A binder for this site on the GOLD domain-containing protein from Percomorphaceae has to satisfy several kinds of chemistry at once. The strands offer acidic side chains and backbone groups that need polar partners, while the adjoining loops present leucine, valine and proline, which suit nonpolar ones.

Target sequence: MHSVYLLLTMSIMLYSPPVIKVDYEQSVTISRVSSEQLDFEILFPGCVLRWQFASDGGDIGFGVFQKAKKGEWKKAAEMEEIVPSQRYNAHLVPEDGSLTCERPGVYVLRFDNTYSIFQAKRISYSVEVLLPDHLQPAQNNGKSGDHVEVECDSQL

Starting binder, a 68-residue minibinder: MELTPEELAEFYQEAFRRYREAGLSEEEANDVAQNLTVKLARAGSPEAQEYERDKLERDVEYIRRNRQ

Predicted starting complex, target first:
Amino acid sequence: MHSVYLLLTMSIMLYSPPVIKVDYEQSVTISRVSSEQLDFEILFPGCVLRWQFASDGGDIGFGVFQKAKKGEWKKAAEMEEIVPSQRYNAHLVPEDGSLTCERPGVYVLRFDNTYSIFQAKRISYSVEVLLPDHLQPAQNNGKSGDHVEVECDSQL
Amino acid sequence: MELTPEELAEFYQEAFRRYREAGLSEEEANDVAQNLTVKLARAGSPEAQEYERDKLERDVEYIRRNRQ
Repeated sequence: MHSVYLLLTMSIMLYSPPVIKVDYEQSVTISRVSSEQLDFEILFPGCVLRWQFASDGGDIGFGVFQKAKKGEWKKAAEMEEIVPSQRYNAHLVPEDGSLTCERPGVYVLRFDNTYSIFQAKRISYSVEVLLPDHLQPAQNNGKSGDHVEVECDSQL
Repeated sequence: MELTPEELAEFYQEAFRRYREAGLSEEEANDVAQNLTVKLARAGSPEAQEYERDKLERDVEYIRRNRQ
């Protein structure tokens, strides 16, 4: 059962350049009554922001916001909410998502533990940024080794 | 393209049943099924809807694997 399901999903992914990594590359511990924000600068409309996360210590709030300037911490209420915040039971099953960024700007992934009076949370996560299809260098299709992954998280 | 409230309720009830069978408690299954149903409701394309329906299968298999 698992093998057949995995093979079907692998077949679909082989026809699409970007894949969501299962292996978590980063982790962060978020204290009780605290939050953590991750800034990603998106330079081109149509970039795809992809994330995966899991939590240890209980559920975790998560949302995606947009703000004007990278590096400046802002309250959630001071930013435009792009993916509505909610609490996820990422300690029970891993969570993932994606967003096609229609506008350039700074996108903020916010992990929210502000409601948790007694429990710190450890979040394991990965985030990828993919260029829109028309900007990918694989336009010279017909050459071998045409697997192309590109990122658009370059700075200013 | 938009799923009706009836379609979303049907999905929720099936997801809840599947999570319960996989081993989650009533409270856990309710919470995870609600999370997934919201994601399905927000999916903006048939491809995105199919991705969220597939997540139910991935979640159930994850839970079964991690109970061993």

None of these binders was made or assayed, so all structures and binding effects are predictions.

The starting design, which was the first lead, met the target with helices 2 and 3. Each round applied one or more replacements to the current lead and was compared with it. Residues numbered above 80 always belong to the target.

From what the model said, Lys55→Gln in round 1 likely diminished binding greatly. The binder's Lys55, in helix 3, had hydrogen-bonded to the backbone of the target's Pro94 and lain against Glu95. The variant could not be placed reliably on the target. Glutamine is shorter and uncharged, so it probably suited this acidic stretch less well.

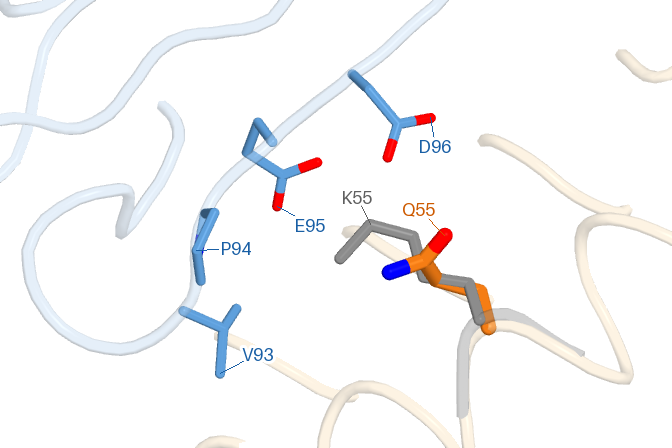
Lys55→Gln overlaid on the lead's pose near the target's Pro94, Glu95 and Asp96, with the old side chain gray, the new one orange and target residues blue. In every panel, a dashed line is a polar contact in that particular model; some don't hold up in repeat predictions, and the text doesn't count them.

Round 2 combined Val32→Ala, Glu57→Leu and Glu61→Gln, and was in summary a large predicted setback. The binder's Val32, in helix 2, had rested on the target's Leu92, whereas neither glutamate had a lasting contact. No dependable complex emerged. Shrinking the valine was the natural suspect, though this round could not separate the replacements.

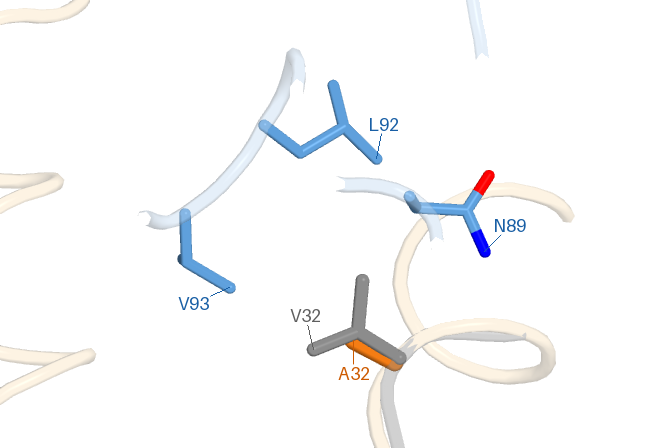
Val32→Ala overlaid on the lead's pose beside the target's Asn89, Leu92 and Val93.

As for Asp31→Glu, Asp59→Glu and Arg65→Met in round 3, the binder ended up with much worse predicted binding. Its Asp31 had grazed the target's Asn89, Asp59 had leaned on Val93, and Arg65 had no regular partner. Longer acids may have fitted poorly, but the variant's position was too uncertain to tell.

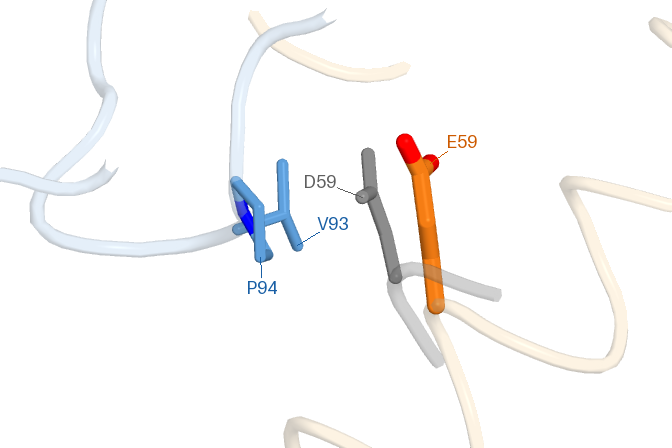
Asp59→Glu with the target's Val93 and Pro94.

For the round 4 variant, with Lys55→Arg, Arg58→Lys and Glu61→Gln, predicted binding deteriorated. Arg55 kept the bond to the target's Pro94 backbone and formed a salt bridge with Asp96, but Lys58 lost the bridge that Arg58 had made there. Position 61 stayed out of contact. The binder also moved, taking Asn35 off the target's Arg87 backbone and Tyr88. Although charge was conserved, the two basic residues were apparently not interchangeable.

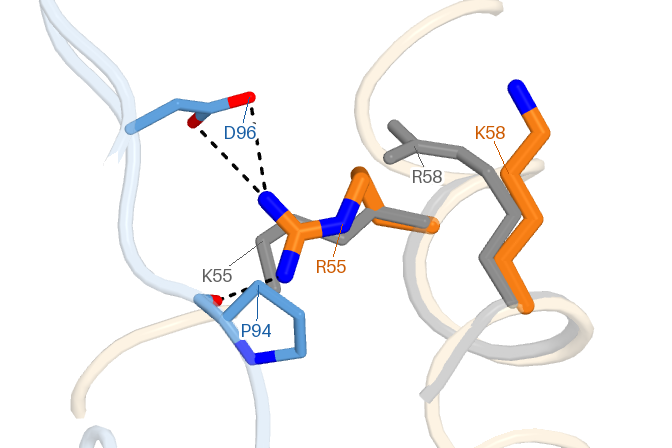
Lys55→Arg and Arg58→Lys near the target's Pro94 and Asp96, with the old binder overlaid on the new pose.

Put simply, Asp54→Leu in round 5 was predicted to leave the binder sticking about as tightly as before. Neither side chain at this helix 3 position engaged the target consistently, which may explain the tolerance. A shift cost the binder's Asn35 its hydrogen bonds to Arg87 and Asn89, with no evident penalty. The lead was kept.

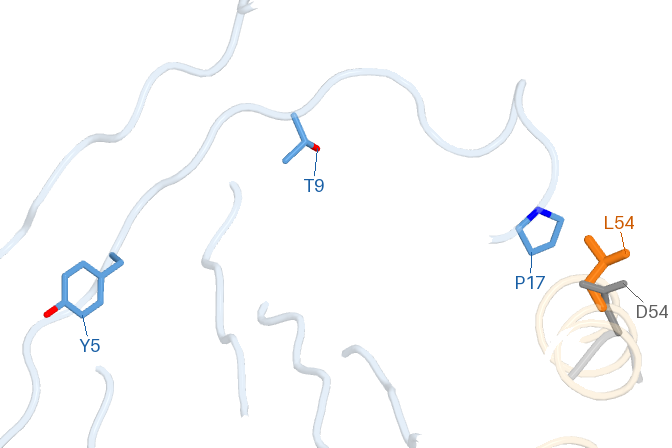
Asp54→Leu with the target's Tyr5, Thr9 and Pro17.

According to the model, Asp31→Thr, Tyr51→Ile and Arg65→Tyr in round 6 likely diminished binding. The binder's Tyr51, in helix 3, had rested against and hydrogen-bonded to the target's Asp96. Isoleucine, shorter and lacking a hydroxyl, did neither. Thr31 only brushed the target and Tyr65 found no partner, so losing Tyr51 was the likeliest cause, despite a new salt bridge from Lys55 to Glu95.

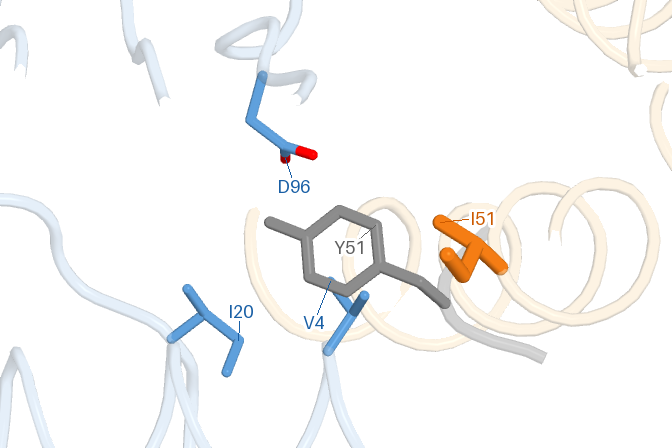
Tyr51→Ile with the target's Val4, Ile20 and Asp96.

The summary for Arg42→Trp in round 7 was a predicted improvement. In helix 2, arginine had lain against the target's Pro84 and hydrogen-bonded to Gln86. Tryptophan kept only the proline contact, but a flat aromatic ring is a good partner for proline and probably covered it better. As the binder resettled, its Val38 met Gln86 and its Lys55 formed a salt bridge with Glu95. This variant became the current lead.

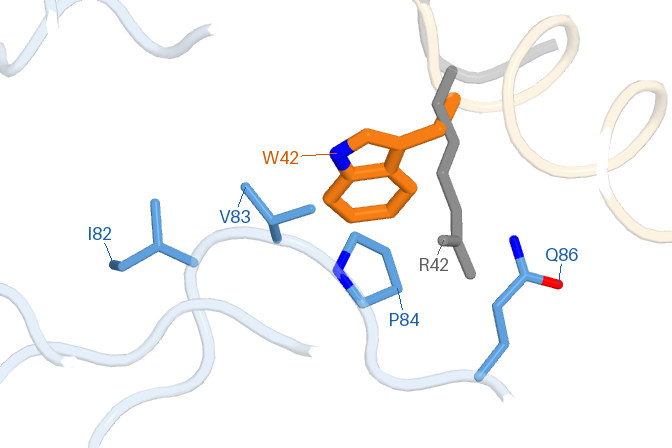
Arg42→Trp with the target's Ile82, Val83, Pro84 and Gln86.

With Asn35→Tyr in round 8, the binder ended up binding worse in the model. Asn35, in helix 2, had lain against the target's Tyr88 and hydrogen-bonded along Gln86, Arg87 and Asn89, largely to backbone groups. Tyrosine turned to Glu95 instead, and the binder's Lys39 lost its salt bridge to that residue. The ring was probably too bulky for a spot where a small amide could approach the strand closely.

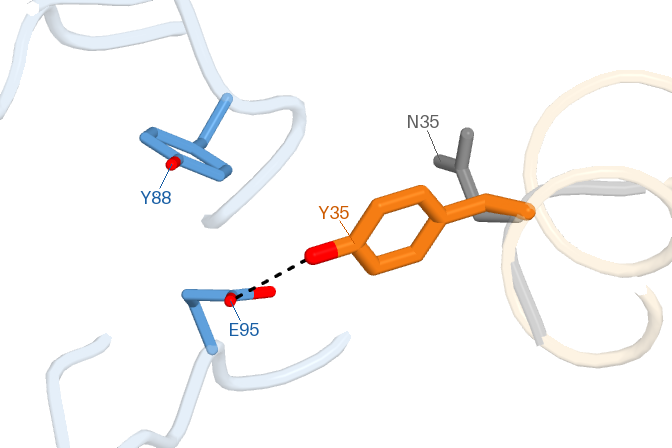
Asn35→Tyr near the target's Tyr88 and Glu95, with the old binder overlaid on the new pose.

For the Val32→Ala variant of round 9, predicted binding deteriorated sharply. Valine had touched the target's Asn89 and Leu92, and with alanine the model found no trustworthy arrangement. A lone methyl group presumably could not reach the loop. This replacement alone might therefore have accounted for round 2.

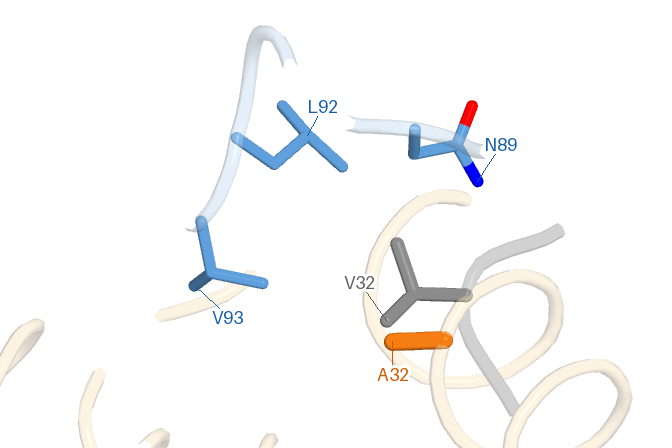
Val32→Ala with the target's Asn89, Leu92 and Val93.

In plain terms, Lys39→Tyr, Arg58→Phe and Asp59→Arg in round 10 made the binder stick far less tightly in the prediction. Lys39, in helix 2, had formed a salt bridge with the target's Glu95 and bonded to the Asp96 backbone, while Tyr39 only hydrogen-bonded to Glu95. Phe58 traded the Asp96 salt bridge for nonpolar contacts with the target's Ile20, Val22 and Pro94. Arg59 stayed on Val93 and paired with Glu95. These new contacts apparently did not make up for the old ones, or for Asn35 losing its backbone bonds as the binder moved.

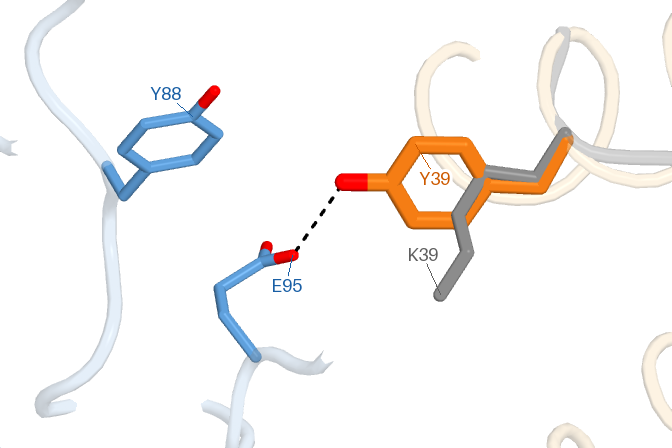
Lys39→Tyr near the target's Tyr88 and Glu95, with the old binder overlaid on the new pose.

From what the model said, Glu28→Gln, Lys39→Gln and Arg58→Asn in round 11 likely diminished binding severely. The binder's Glu28 had rested on the target's Leu92, and the two basic residues had paired with Glu95 and Asp96. Neutral amides cannot form salt bridges, which plausibly explained why no convincing complex appeared, although no replacement was isolated.

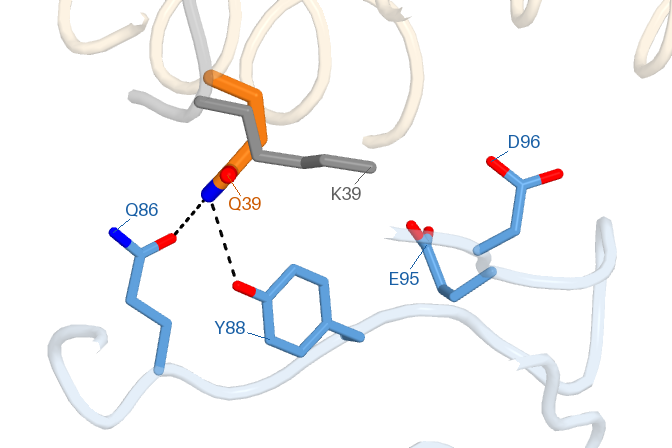
Lys39→Gln with the target's Gln86, Tyr88, Glu95 and Asp96.

Round 12 brought Val32→Leu, Asp54→Glu and Glu57→Ala, in sum a predicted improvement. Leucine kept valine's contacts with the target's Asn89 and Leu92 and also reached Val93, while the binder's Trp42 picked up Val83. Positions 54 and 57 remained without steady partners. Extra nonpolar reach at 32 was the likeliest reason, consistent with the alanine result, but it was not tested alone. All three replacements entered the current lead.

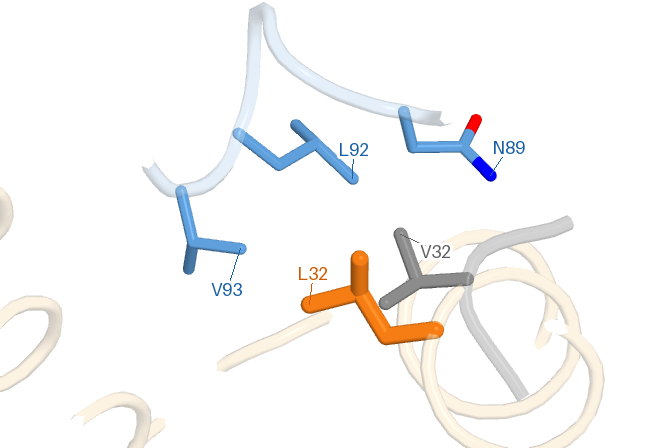
Val32→Leu with the target's Asn89, Leu92 and Val93.

As for Asn35→Gln, Val38→Thr and Tyr62→Lys in round 13, the binder ended up with far weaker expected binding. These replacements lengthened the amide that bonded to the target's strand, put a hydroxyl into the contact with Gln86, and removed the helix 3 ring that covered Val93 and Pro94. Any of them could have mattered, and the model gave no reliable placement to distinguish them.

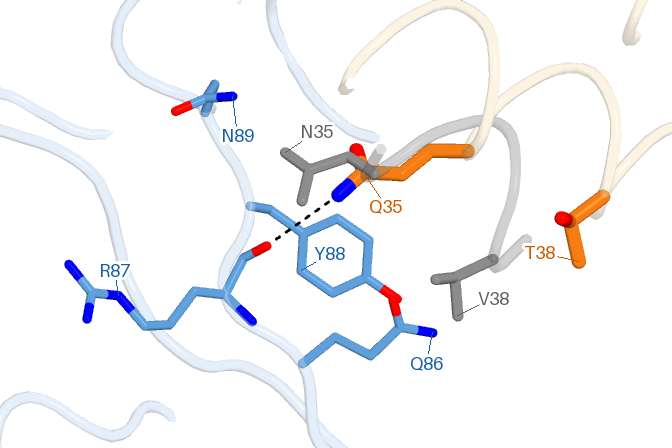
Asn35→Gln and Val38→Thr with the target's Gln86, Arg87, Tyr88 and Asn89.

For the round 14 variant, with Met1→Glu, Gln49→Leu and Asn66→Lys, predicted binding improved. None of the old residues had held the target, and of the new ones only Lys66 skimmed it, at His91. In a shifted complex, the binder's Asp31 took over from Asn35 in bonding to Asn89, while Leu32 left Leu92 and Lys39 loosened from Tyr88. The contacts did not clearly explain the gain. This variant became the current lead.

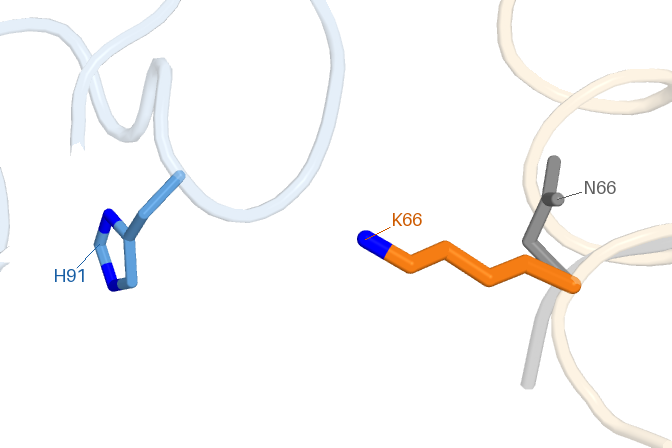
Asn66→Lys with the target's His91.

Put simply, Leu32→Ala, Tyr51→Trp and Lys55→Ala in round 15 were predicted to make the binder stick much less tightly. The alanines removed side chains that had reached the target's Asn89 and Val93 and its Pro94 to Asp96 stretch. Tryptophan lacked the hydroxyl of Tyr51, which had bonded to Asp96 and the Gly97 backbone. No credible complex remained. Earlier losses at 32 and 55 suggested that the alanines could suffice, leaving tryptophan's effect unknown.

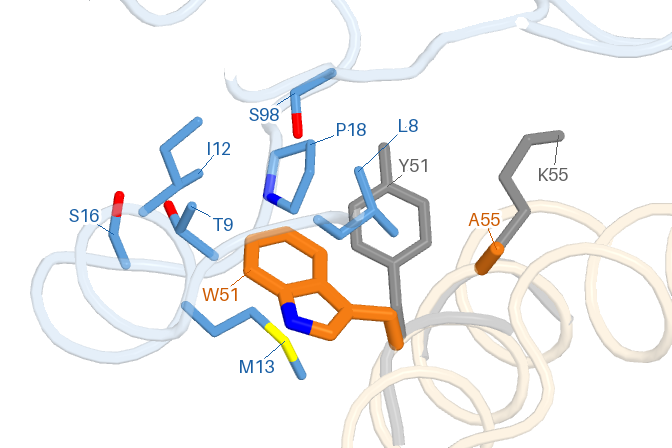
Tyr51→Trp and Lys55→Ala overlaid on the lead's pose, with target residues including Ile12, Met13, Pro18 and Ser98.

By the model's account, Lys39→Arg in round 16 likely enhanced binding. In the current lead, Lys39 had only fleeting contact with the target's Gln86, Tyr88, Glu95 and Asp96. With the binder repositioned, arginine hydrogen-bonded to the Asp96 backbone. Its longer reach probably restored that link while keeping a positive charge near the acids. The replacement was carried forward.

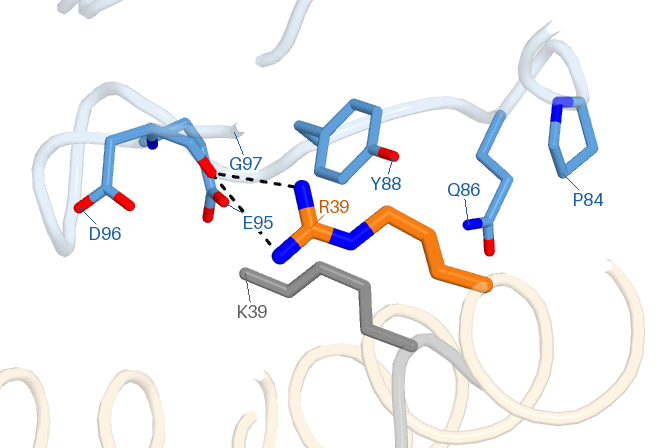
Lys39→Arg with target residues including Tyr88, Glu95, Asp96 and Gly97.

The summary for Trp42→Arg in round 17 was a large predicted setback. Tryptophan had covered the target's Pro84 and by now also hydrogen-bonded to the Ile82 backbone. Arginine kept the proline contact but bonded to Gln86 instead. The binder's Arg39 gained a salt bridge to Glu95, yet Asp31 lost Asn89, and Asn35 no longer nestled against Gln86 and Tyr88. This reversal supported the inference from round 7 that the ring seated helix 2 better.

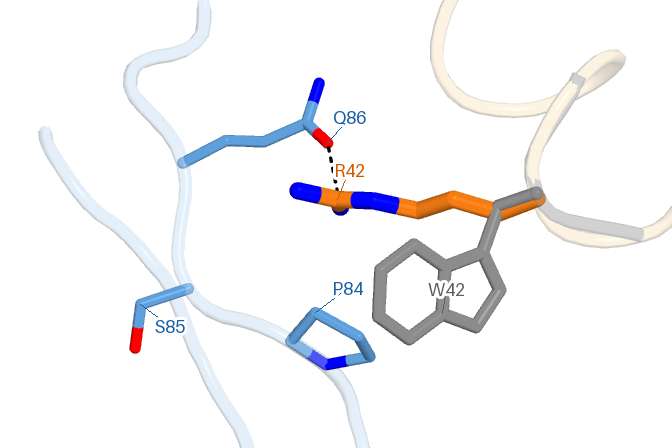
Trp42→Arg near the target's Pro84, Ser85 and Gln86, with the old binder overlaid on the new pose.

The best design was the round 16 variant, carrying Met1→Glu, Val32→Leu, Lys39→Arg, Arg42→Trp, Gln49→Leu, Asp54→Glu, Glu57→Ala and Asn66→Lys. It was predicted to bind far better than the starting design, with a confidently modelled interface.

Final binder: EELTPEELAEFYQEAFRRYREAGLSEEEANDLAQNLTVRLAWAGSPEALEYEREKLARDVEYIRRKRQ

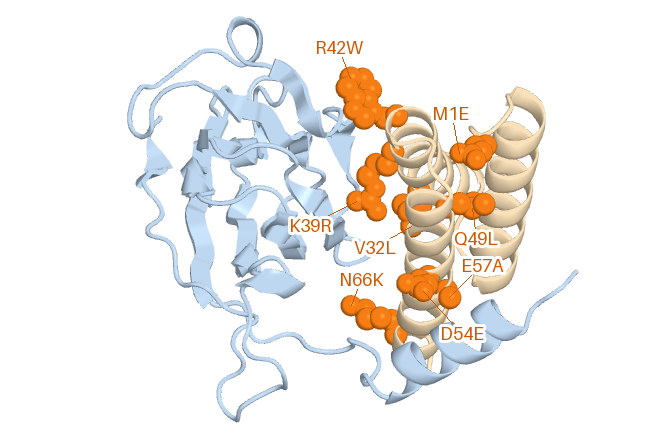
The final complex, with the target pale blue, the binder pale orange and the side chains that differ from the start as orange spheres.

On the binder's helix 2, the predictions favored tryptophan at 42 over the target's Pro84, arginine at 39 reaching the Asp96 backbone, and a compact asparagine at 35 along Gln86 to Tyr88. Position 32 called for a nonpolar side chain, valine or probably better leucine, against the Asn89 to Val93 loop. On helix 3 they favored lysine at 55 beside Pro94 and Glu95. With evidence only from combined replacements, they also favored keeping Tyr51 and Arg58 on Asp96, and Tyr62 over Val93 and Pro94. Position 54 appeared tolerant. The predictions argued against alanine at 32, a bulky ring at 35, arginine at 42, and neutralizing the basic residues that faced the target's Glu95 and Asp96.